# Fitting a nanobody to a DUF3060 protein

How can a binder grip a surface where strands meet loops and charged side chains lie among nonpolar ones? Covering such a surface displaces water, so polar groups need new partners and nonpolar groups need a close fit. Here the target is a DUF3060 domain-containing protein from Pseudorhodoplanes sp., and the binder is a nanobody (VHH). All structures, and all gains or losses in binding, are computed rather than measured.

Target sequence: MARSASLLLAALALAACGDNPDRTYSGVPGATHDCDQERKVAINGSGGTFTFSGTCERVSLNGASNTLTIEATKALDVKGDVNTVRIGAVDAISVSGSQNNVTYRTGLPGEQPKSASARGDRNGILQAK

Starting nanobody: QVQLQESGGGLVQAGGSLRLSCAASGTTEHIHRMGWYRQAPGKERELVAGITRSGFTFYADSVKGRFTISRDNAKNTVYLQMNSLKPEDTAVYYCAVLRLYLDPDIEPTQYWGQGTQVTVSS

The predicted pose of the binder on its target:
Amino acid sequence: MARSASLLLAALALAACGDNPDRTYSGVPGATHDCDQERKVAINGSGGTFTFSGTCERVSLNGASNTLTIEATKALDVKGDVNTVRIGAVDAISVSGSQNNVTYRTGLPGEQPKSASARGDRNGILQAK
Amino acid sequence: QVQLQESGGGLVQAGGSLRLSCAASGTTEHIHRMGWYRQAPGKERELVAGITRSGFTFYADSVKGRFTISRDNAKNTVYLQMNSLKPEDTAVYYCAVLRLYLDPDIEPTQYWGQGTQVTVSS
């Protein structure tokens, strides 16, 4: 469940980020995470599969070839390449990099997110159904 | 199915207060967010406020600082405390409830109340 690998990357992430996560996943192939307990989550790595239940305040994905399934989040930030993210409800989406694909069903709390932006090459942000 | 029972609307003078309530009944598992929209004549329906199962709140800019949303999860009831009311707040207020699943292949469902009139006179 919770992973201790974040100790090394948490130190580095604190130097680079102004909004500290409650949990950082690094160097693991995946996890199931309960956002109702830890709402700000960072993923720093590649090739992982992650599932987020509840409502996250922020999910920050930094890496490549990750697959994320998110029930609900206020914000999603993706930096990297070839990531796949599927979201139930979301309010803000920011994607930078290449070949990232983000889909969402609805907004949080509205029917659409307040913002959705992508920078870079061949990124997609699409509403399912 | 989810049934929504709204109450608390009415006529009030500018500067006054009202408290809206909306109780959800029926199949209430996986109710994720509850909230309020409003629609004035000739205008599009707009989000007023929302609250998630775990307590995240959202407000339209036009109501921040005047309206407070809260939720009683045991009763599946959402409340909207409306203070410092203005004539511009006059609208039909609709309770809205979202059933949402972790599995993204299951389509979320939004349920709507019948609406309750709020009229703010100057």
């Amino acid at each position: 469940m919770a992973r201790s690998a974040s100790l090394l990357l948490a130190a580095l992430a604190l130097a680079a980020c102004g909004d500290n996560p409650d949990r950082t996943y690094s160097g693991v192939p995946g996890a199931t995470h309960d956002c109702d307990q830890e709402r700000k989550v960072a993923i720093n790595g590649s090739g992982g599969t992650f599932t987020f239940s509840g409502t996250c305040e922020r999910v920050s994905l930094n890496g490549a070839s990750n697959t994320l399934t998110i029930e609900a989040t206020k914000a999603l930030d993706v930096k990297g390449d070839v990531n796949t993210v599927r979201i139930g409800a979301v309010d803000a989406i920011s994607v930078s990099g290449s070949q990232n694909n983000v889909t969402y069903r609805t907004g949080l709390p509205g029917e659409q997110p307040k913002s959705a932006s992508a920078r870079g090459d061949r990124n997609g942000i699409l509403q399912a159904k | 199915q989810v049934q929504l029972q709204e109450s608390g609307g009415g006529l009030v003078q500018a500067g006054g207060s009202l408290r809206l309530s909306c109780a959800a009944s029926g199949t209430t598992e996986h109710i994720h967010r509850m909230g309020w929209y409003r629609q004035a004549p000739g205008k599009e329906r707009e989000l007023v406020a929302g609250i998630t199962r775990s307590g995240f709140t959202f407000y339209a800019d036009s109501v921040k600082g005047r309206f407070t949303i809260s939720r009683d999860n045991a009763k599946n009831t959402v409340y909207l405390q409306m203070n410092s009311l203005k004539p511009e707040d006059t609208a039909v207020y609709y309770c809205a409830v979202l059933r949402l699943y972790l599995d993204p292949d299951i389509e979320p469902t939004q349920y709507w109340g019948q609406g309750t009139q709020v009229t703010v006179s100057s």

Numbering runs sequentially along each chain, not by an antibody scheme. Mutations are always in the nanobody, and each variant is built from and compared with the current lead, initially the starting design.

## 1. L100F + L102H

In CDR3, L100 rests against target E71 and G88, and L102 against target T51, S53 and E71. Can rings replace both leucines?

Predicted affinity falls sharply, and no reliable binding mode emerges. Flat rings may fit poorly where branched side chains sat.

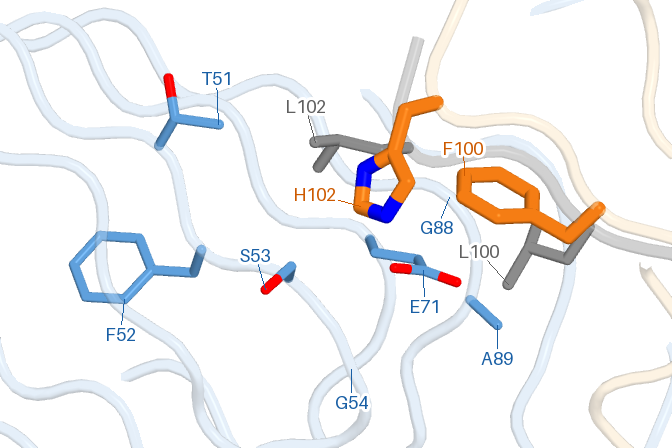
L100F + L102H overlaid on the earlier pose near target T51, S53, E71 and G88, with old side chains gray, new ones orange and target residues blue. Each close-up shows one of several predicted models, with close polar atoms joined by dashes; the text goes by what most predictions agree on, which may be fewer bonds.

## 2. S54T + P104K

S54 in CDR2 hydrogen-bonds to target D36 and R39. P104 in CDR3 lies against target T69 and R86, and its backbone bonds to target R105. What do an extra methyl group and a positive charge do?

They are expected to reduce affinity greatly, and the model cannot place the binder with confidence. Lysine near the target's arginines is a plausible cause, though threonine may contribute.

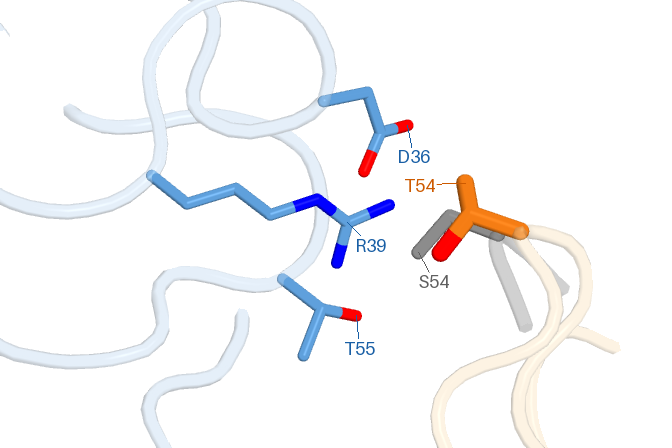
S54T overlaid on the earlier pose near target D36, R39 and T55.

## 3. F58V + L100T

F58 in CDR2 covers target L108 and P109, while L100 meets target E71 and G88. Will smaller side chains serve?

Predicted affinity drops steeply, leaving the pose uncertain. Shrinking both may remove too much nonpolar contact.

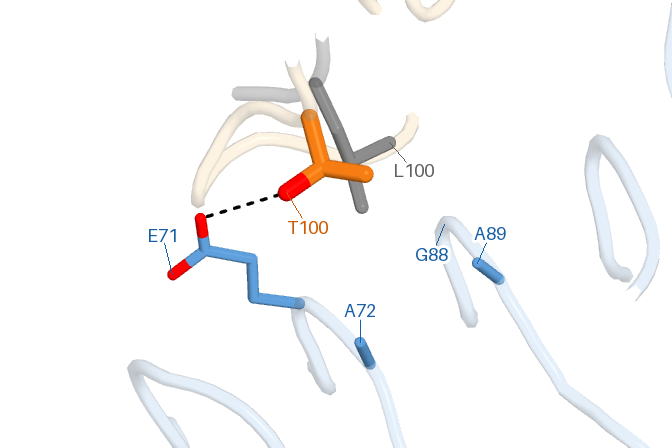
L100T with target E71, A72, G88 and A89.

## 4. G50P + P104L

G50 in CDR2 has no consistent target contact, whereas P104 touches target T69, R86 and R105. What happens when one loop gains a proline and another loses one?

Predicted affinity rises, and this variant becomes the current lead. P50 meets target P109, while L104 keeps the old contacts and adds target I87 and G88. Broader packing at either site probably outweighs the hydrogen bond that CDR1 residue R33 loses to the backbone of target P109.

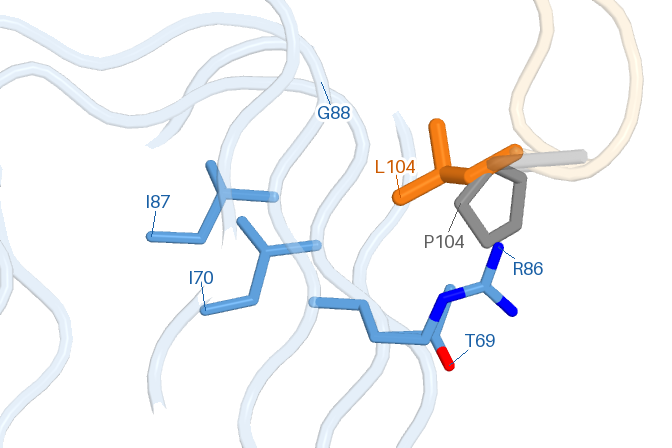
P104L with target T69, R86, I87 and G88.

## 5. F58M + L104T

F58 now touches target K74, D91, L108 and P109, and L104 spans target T69 and R86 through G88. How do a flexible methionine and a short threonine compare?

The pair is expected to reduce affinity. M58 retains only target P109, and T104 gives up target T69 and G88. Lost packing is the likely cost, despite new hydrogen bonds from binder R33 and framework residue Y37.

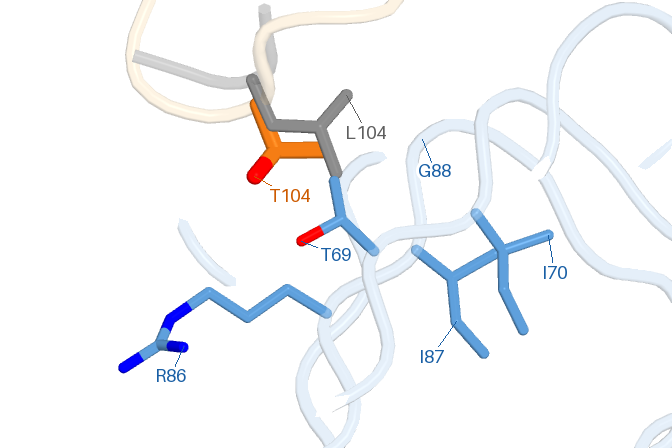
L104T with target T69, R86, I87 and G88.

## 6. T52I + F56Y

In CDR2, T52 touches target L108, and F56 leans on target R39, T55 and E57. What follows if the first loses a hydroxyl and the second gains one?

Predicted affinity rises, making this the current lead. I52 reaches both target L108 and P109. Y56 takes up different neighbours, lying against target K74, L108 and P109 and hydrogen-bonding to target D91. Binder R33 and Y37 also gain bonds to target T106 and E111, respectively, although R33 sheds other contacts. The mutations plausibly cooperate in enclosing the target's loop.

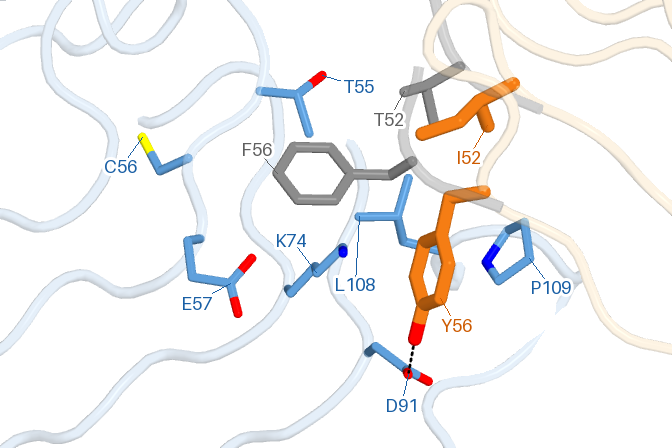
T52I + F56Y with target K74, D91, L108 and P109.

## 7. T57G + I106Q

T57 in CDR2 only grazes target P109, as I106 in CDR3 does target R105. Do such marginal positions matter?

Predicted affinity falls. G57 has no lasting contact, and Q106 remains peripheral. Binder R33 trades its bond to target T106 for other contacts, while P50 and I52 lose some packing. Glycine may loosen CDR2, but the contacts give no clear explanation.

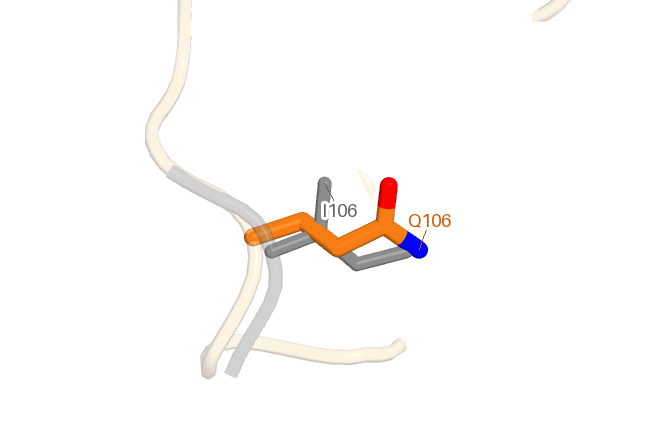
I106Q, with no target residue near enough to be drawn.

## 8. P50S + F58W

Both P50 and F58 sit against target P109 and G110. How does that loop respond to a hydroxyl and a larger ring?

This variant is expected to reduce affinity. S50 hydrogen-bonds to the backbone of target P109, W58 keeps the old ring's partners, and packing increases elsewhere. Those gains do not explain the result; proline's shape or rigidity may be worth more than the new bond.

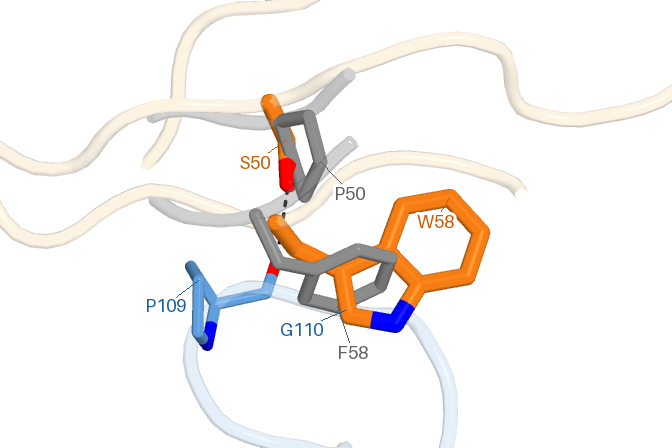
P50S + F58W with target P109 and G110.

## 9. R33E + P50W

R33 hydrogen-bonds to target T106 and the backbone of target G107, P109 and G110. P50 fits beside the same loop. Is there room for a charge reversal and added bulk?

Predicted affinity plunges, and no dependable pose is found. Glutamate cannot donate hydrogen bonds to backbone carbonyls as arginine does, and tryptophan may crowd the loop.

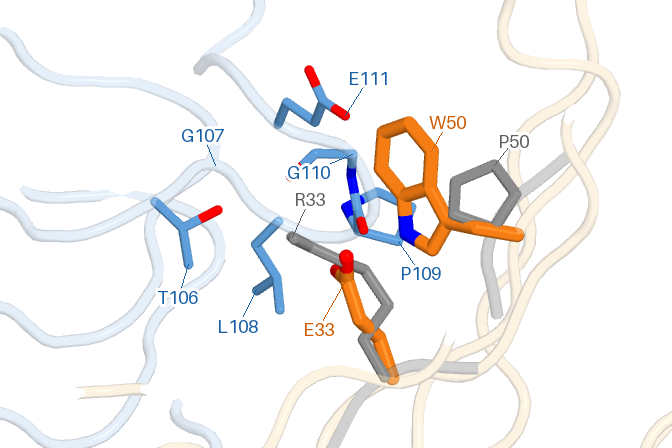
R33E + P50W overlaid on the earlier pose near target T106 through E111.

## 10. P50G + I52T

P50 and I52 together cover target L108, P109 and G110. What if both revert to their starting residues?

The reversion is expected to reduce affinity greatly. G50 loses contact, T52 merely brushes target T55 and L108, and the binder shifts. The bonds from binder R33 to target T106 and from Y37 to target E111 disappear, suggesting that this nonpolar pair helps position its polar neighbours.

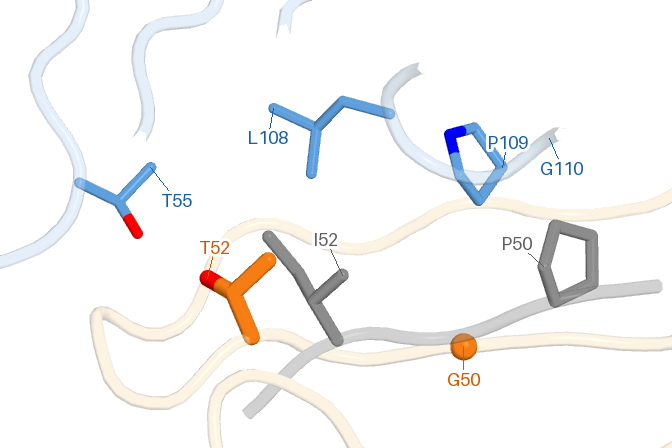
P50G + I52T with target T55, L108, P109 and G110.

## 11. L100R + E107R

L100 now rests on target G88, and E107 in CDR3 touches target K129. Can CDR3 carry two more arginines?

Predicted affinity falls a long way, with no trustworthy pose. R107 may be repelled by target K129, while R100 puts a charge where a leucine packed.

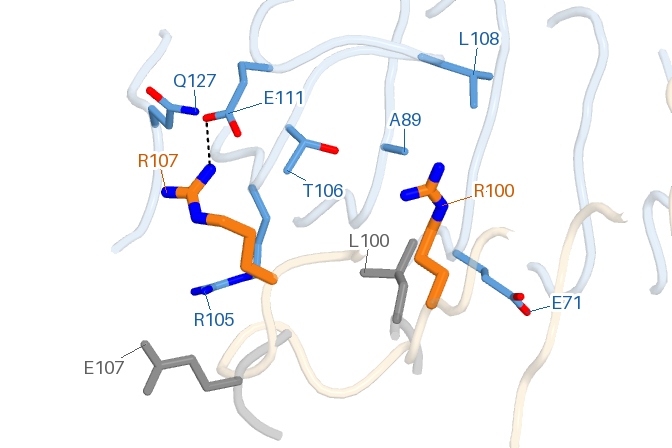
L100R + E107R with target E71, A89, R105 and E111.

## 12. F58H + L102H

F58 contacts target P109 and G110, and L102 contacts target T51, S53 and E71. Can histidine do either job?

A large fall in affinity is predicted, and the binding mode is unresolved. L102H also appeared in variant 1, which casts suspicion on this polar ring without isolating its effect.

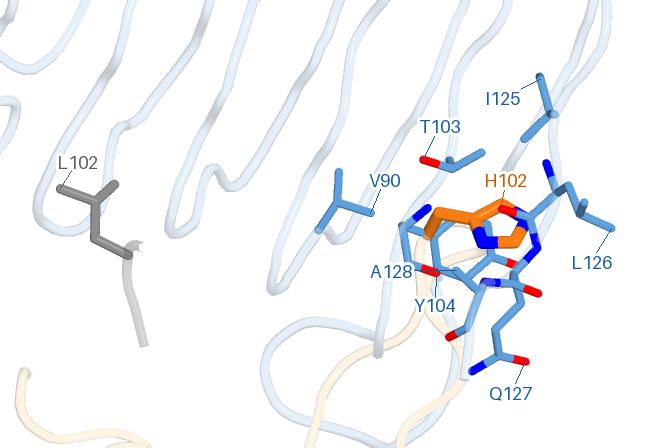
L102H overlaid on the earlier pose, with target V90, T103, Y104 and I125 through A128.

## 13. F58N + E107P

F58 lies on target P109 and G110, and E107 beside target K129. What do a small amide and a proline bring?

They are expected to enhance affinity, and the variant becomes the current lead. N58 touches only target P109, and P107 just skims target R105 and K129, so added contact is not the explanation. Proline may steady CDR3, but neither mutation is tested alone.

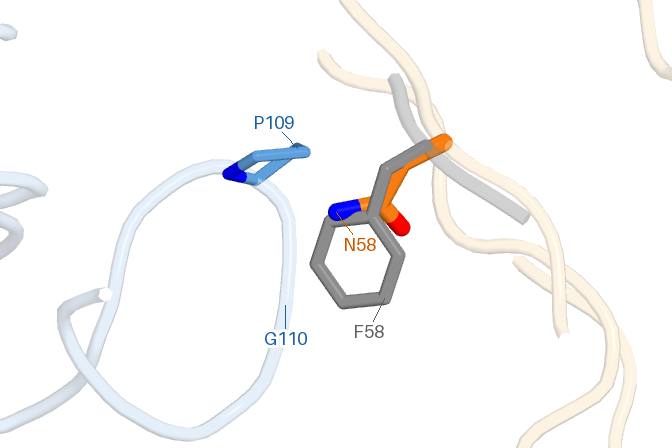
F58N with target P109 and G110.

## 14. Y56S + L102N

Y56 bonds to target D91 and covers target K74, L108 and P109. L102 lies across target T51, S53 and E71. Are small polar residues enough?

Predicted affinity falls heavily, and the model settles on no convincing pose. Serine keeps a hydroxyl but lacks tyrosine's reach and ring, while asparagine probably cannot replace leucine's nonpolar surface.

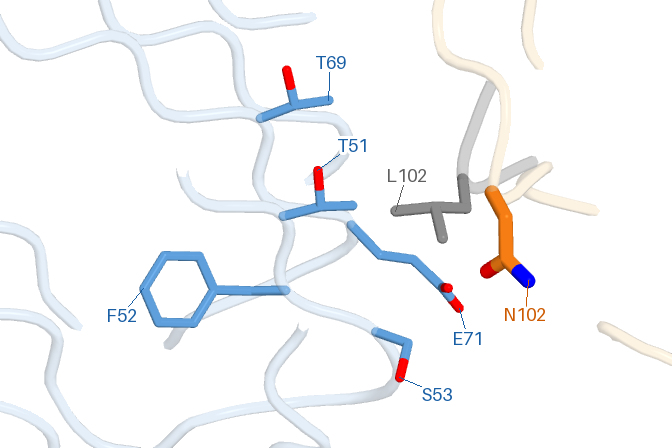
L102N with target T51, S53, T69 and E71.

## 15. N58Y + L100E

N58 touches target P109, and L100 touches target G88. How do a restored aromatic ring and a new acid fare?

The combination is expected to reduce affinity severely, and its placement is uncertain. Earlier leads accommodated a ring at 58, so E100, near the like-charged target E71, is the likelier cause.

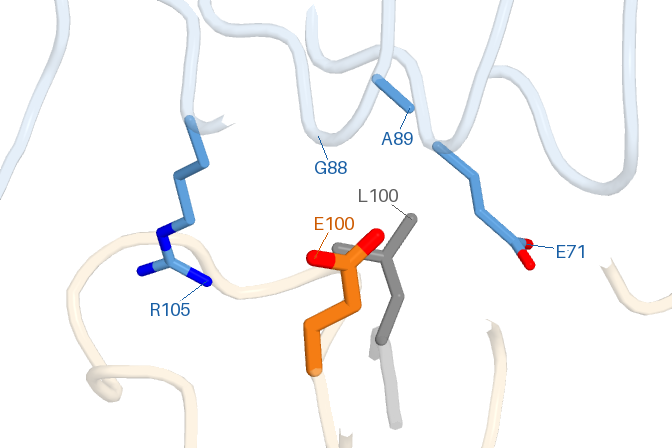
L100E with target E71, G88, A89 and R105.

## 16. L100R + L102F

L100 sits on target G88, and L102 on target T51, S53 and E71. What comes of a positive charge and an aromatic ring near that glutamate?

Predicted affinity falls sharply. R100 does form a salt bridge with target E71 and a hydrogen bond to its backbone, and F102 keeps leucine's partners. However, binder R33 loses its bonds to target T106 and G107. The extra bulk may disturb the fit across the interface.

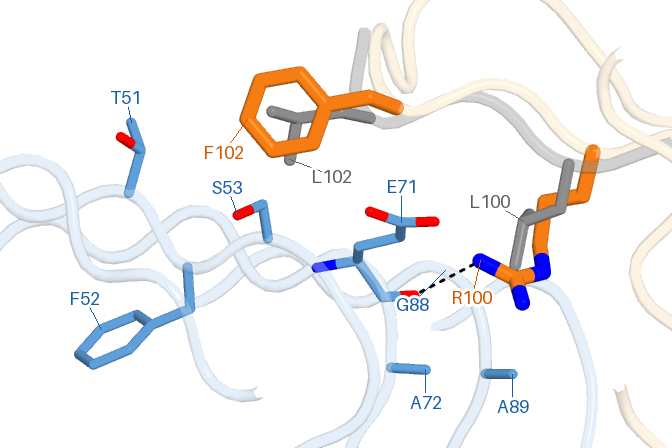
L100R + L102F with target T51, S53, E71 and G88.

## 17. Y56E + L100V

Y56 touches target K74, L108 and P109 and bonds to target D91, while L100 meets target G88. Do an acid and a shorter nonpolar residue suit these sites?

A steep fall in predicted affinity follows. V100 still touches target G88. E56 forms a salt bridge with target K74, but sits close to the negative target D91 and abandons target L108 and P109. Repulsion and lost packing probably outweigh the attraction.

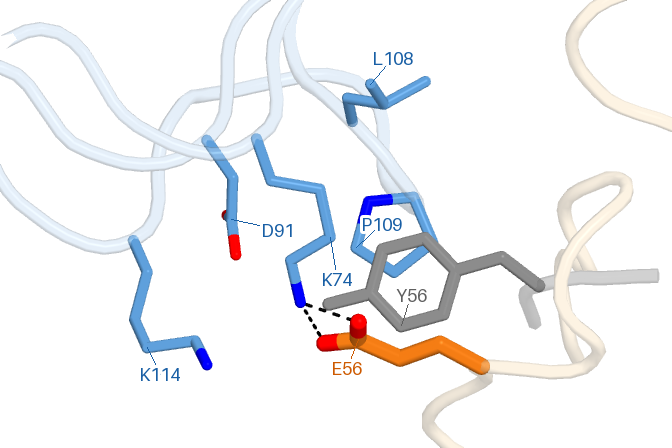
Y56E with target K74, D91, L108 and P109.

## 18. T57W + D105Q

T57 is at the fringe of target P109, and D105 in CDR3 forms a salt bridge with target R86. What results from enlarging one and neutralizing the other?

Predicted affinity falls. W57 gains no real contact, and Q105 only brushes target R105. The salt bridge disappears, along with a backbone hydrogen bond from binder L104 to target R86, and these losses are the likely cause.

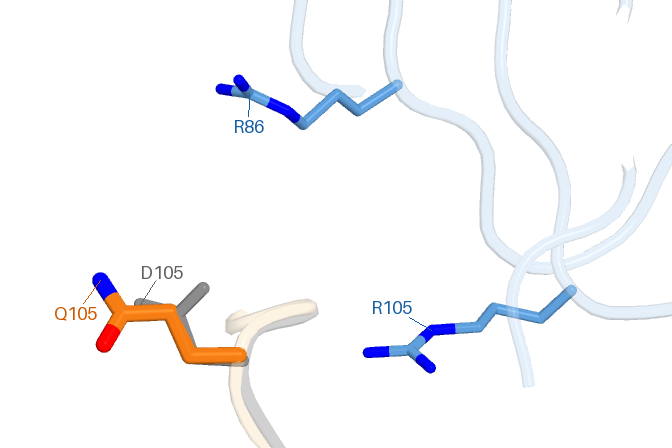
D105Q with target R86 and R105.

## What this target wants from a binder

The best design is variant 13, carrying G50P + T52I + F56Y + F58N + P104L + E107P. Its modelled interface is confident, and its predicted affinity is far above that of the start.

Final nanobody: QVQLQESGGGLVQAGGSLRLSCAASGTTEHIHRMGWYRQAPGKERELVAPIIRSGYTNYADSVKGRFTISRDNAKNTVYLQMNSLKPEDTAVYYCAVLRLYLDLDIPPTQYWGQGTQVTVSS

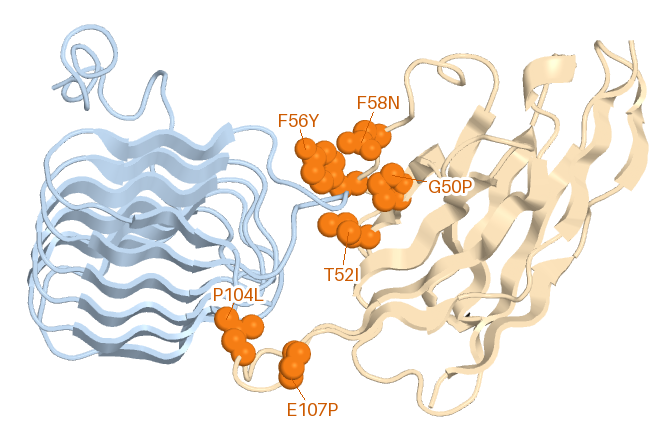
The final complex, with the target pale blue, the binder pale orange and side chains that differ from the start as orange spheres.

The predictions favor enclosing the target loop from T106 to E111. Binder R33 donates hydrogen bonds to it, Y37 bonds to target E111, and compact, nonpolar P50 and I52 fit around target P109. Tyrosine at binder position 56 combines a ring against the loop with a hydroxyl for target D91. Position 58 need not be aromatic, at least alongside P107.

Along the target's strands and neighbouring turns, the predictions favor leucines at binder positions 100, 102 and 104, with acidic D105 facing target R86. They disfavor replacing those leucines with charged, polar or aromatic residues, stripping side chains back at 50, 52 or 56, and putting an acid near target D91. Because mutations came in pairs, these individual preferences remain inferences. Still, new salt bridges at 56 and 100 both accompany large predicted losses, so an added polar contact is best judged against the fit it displaces.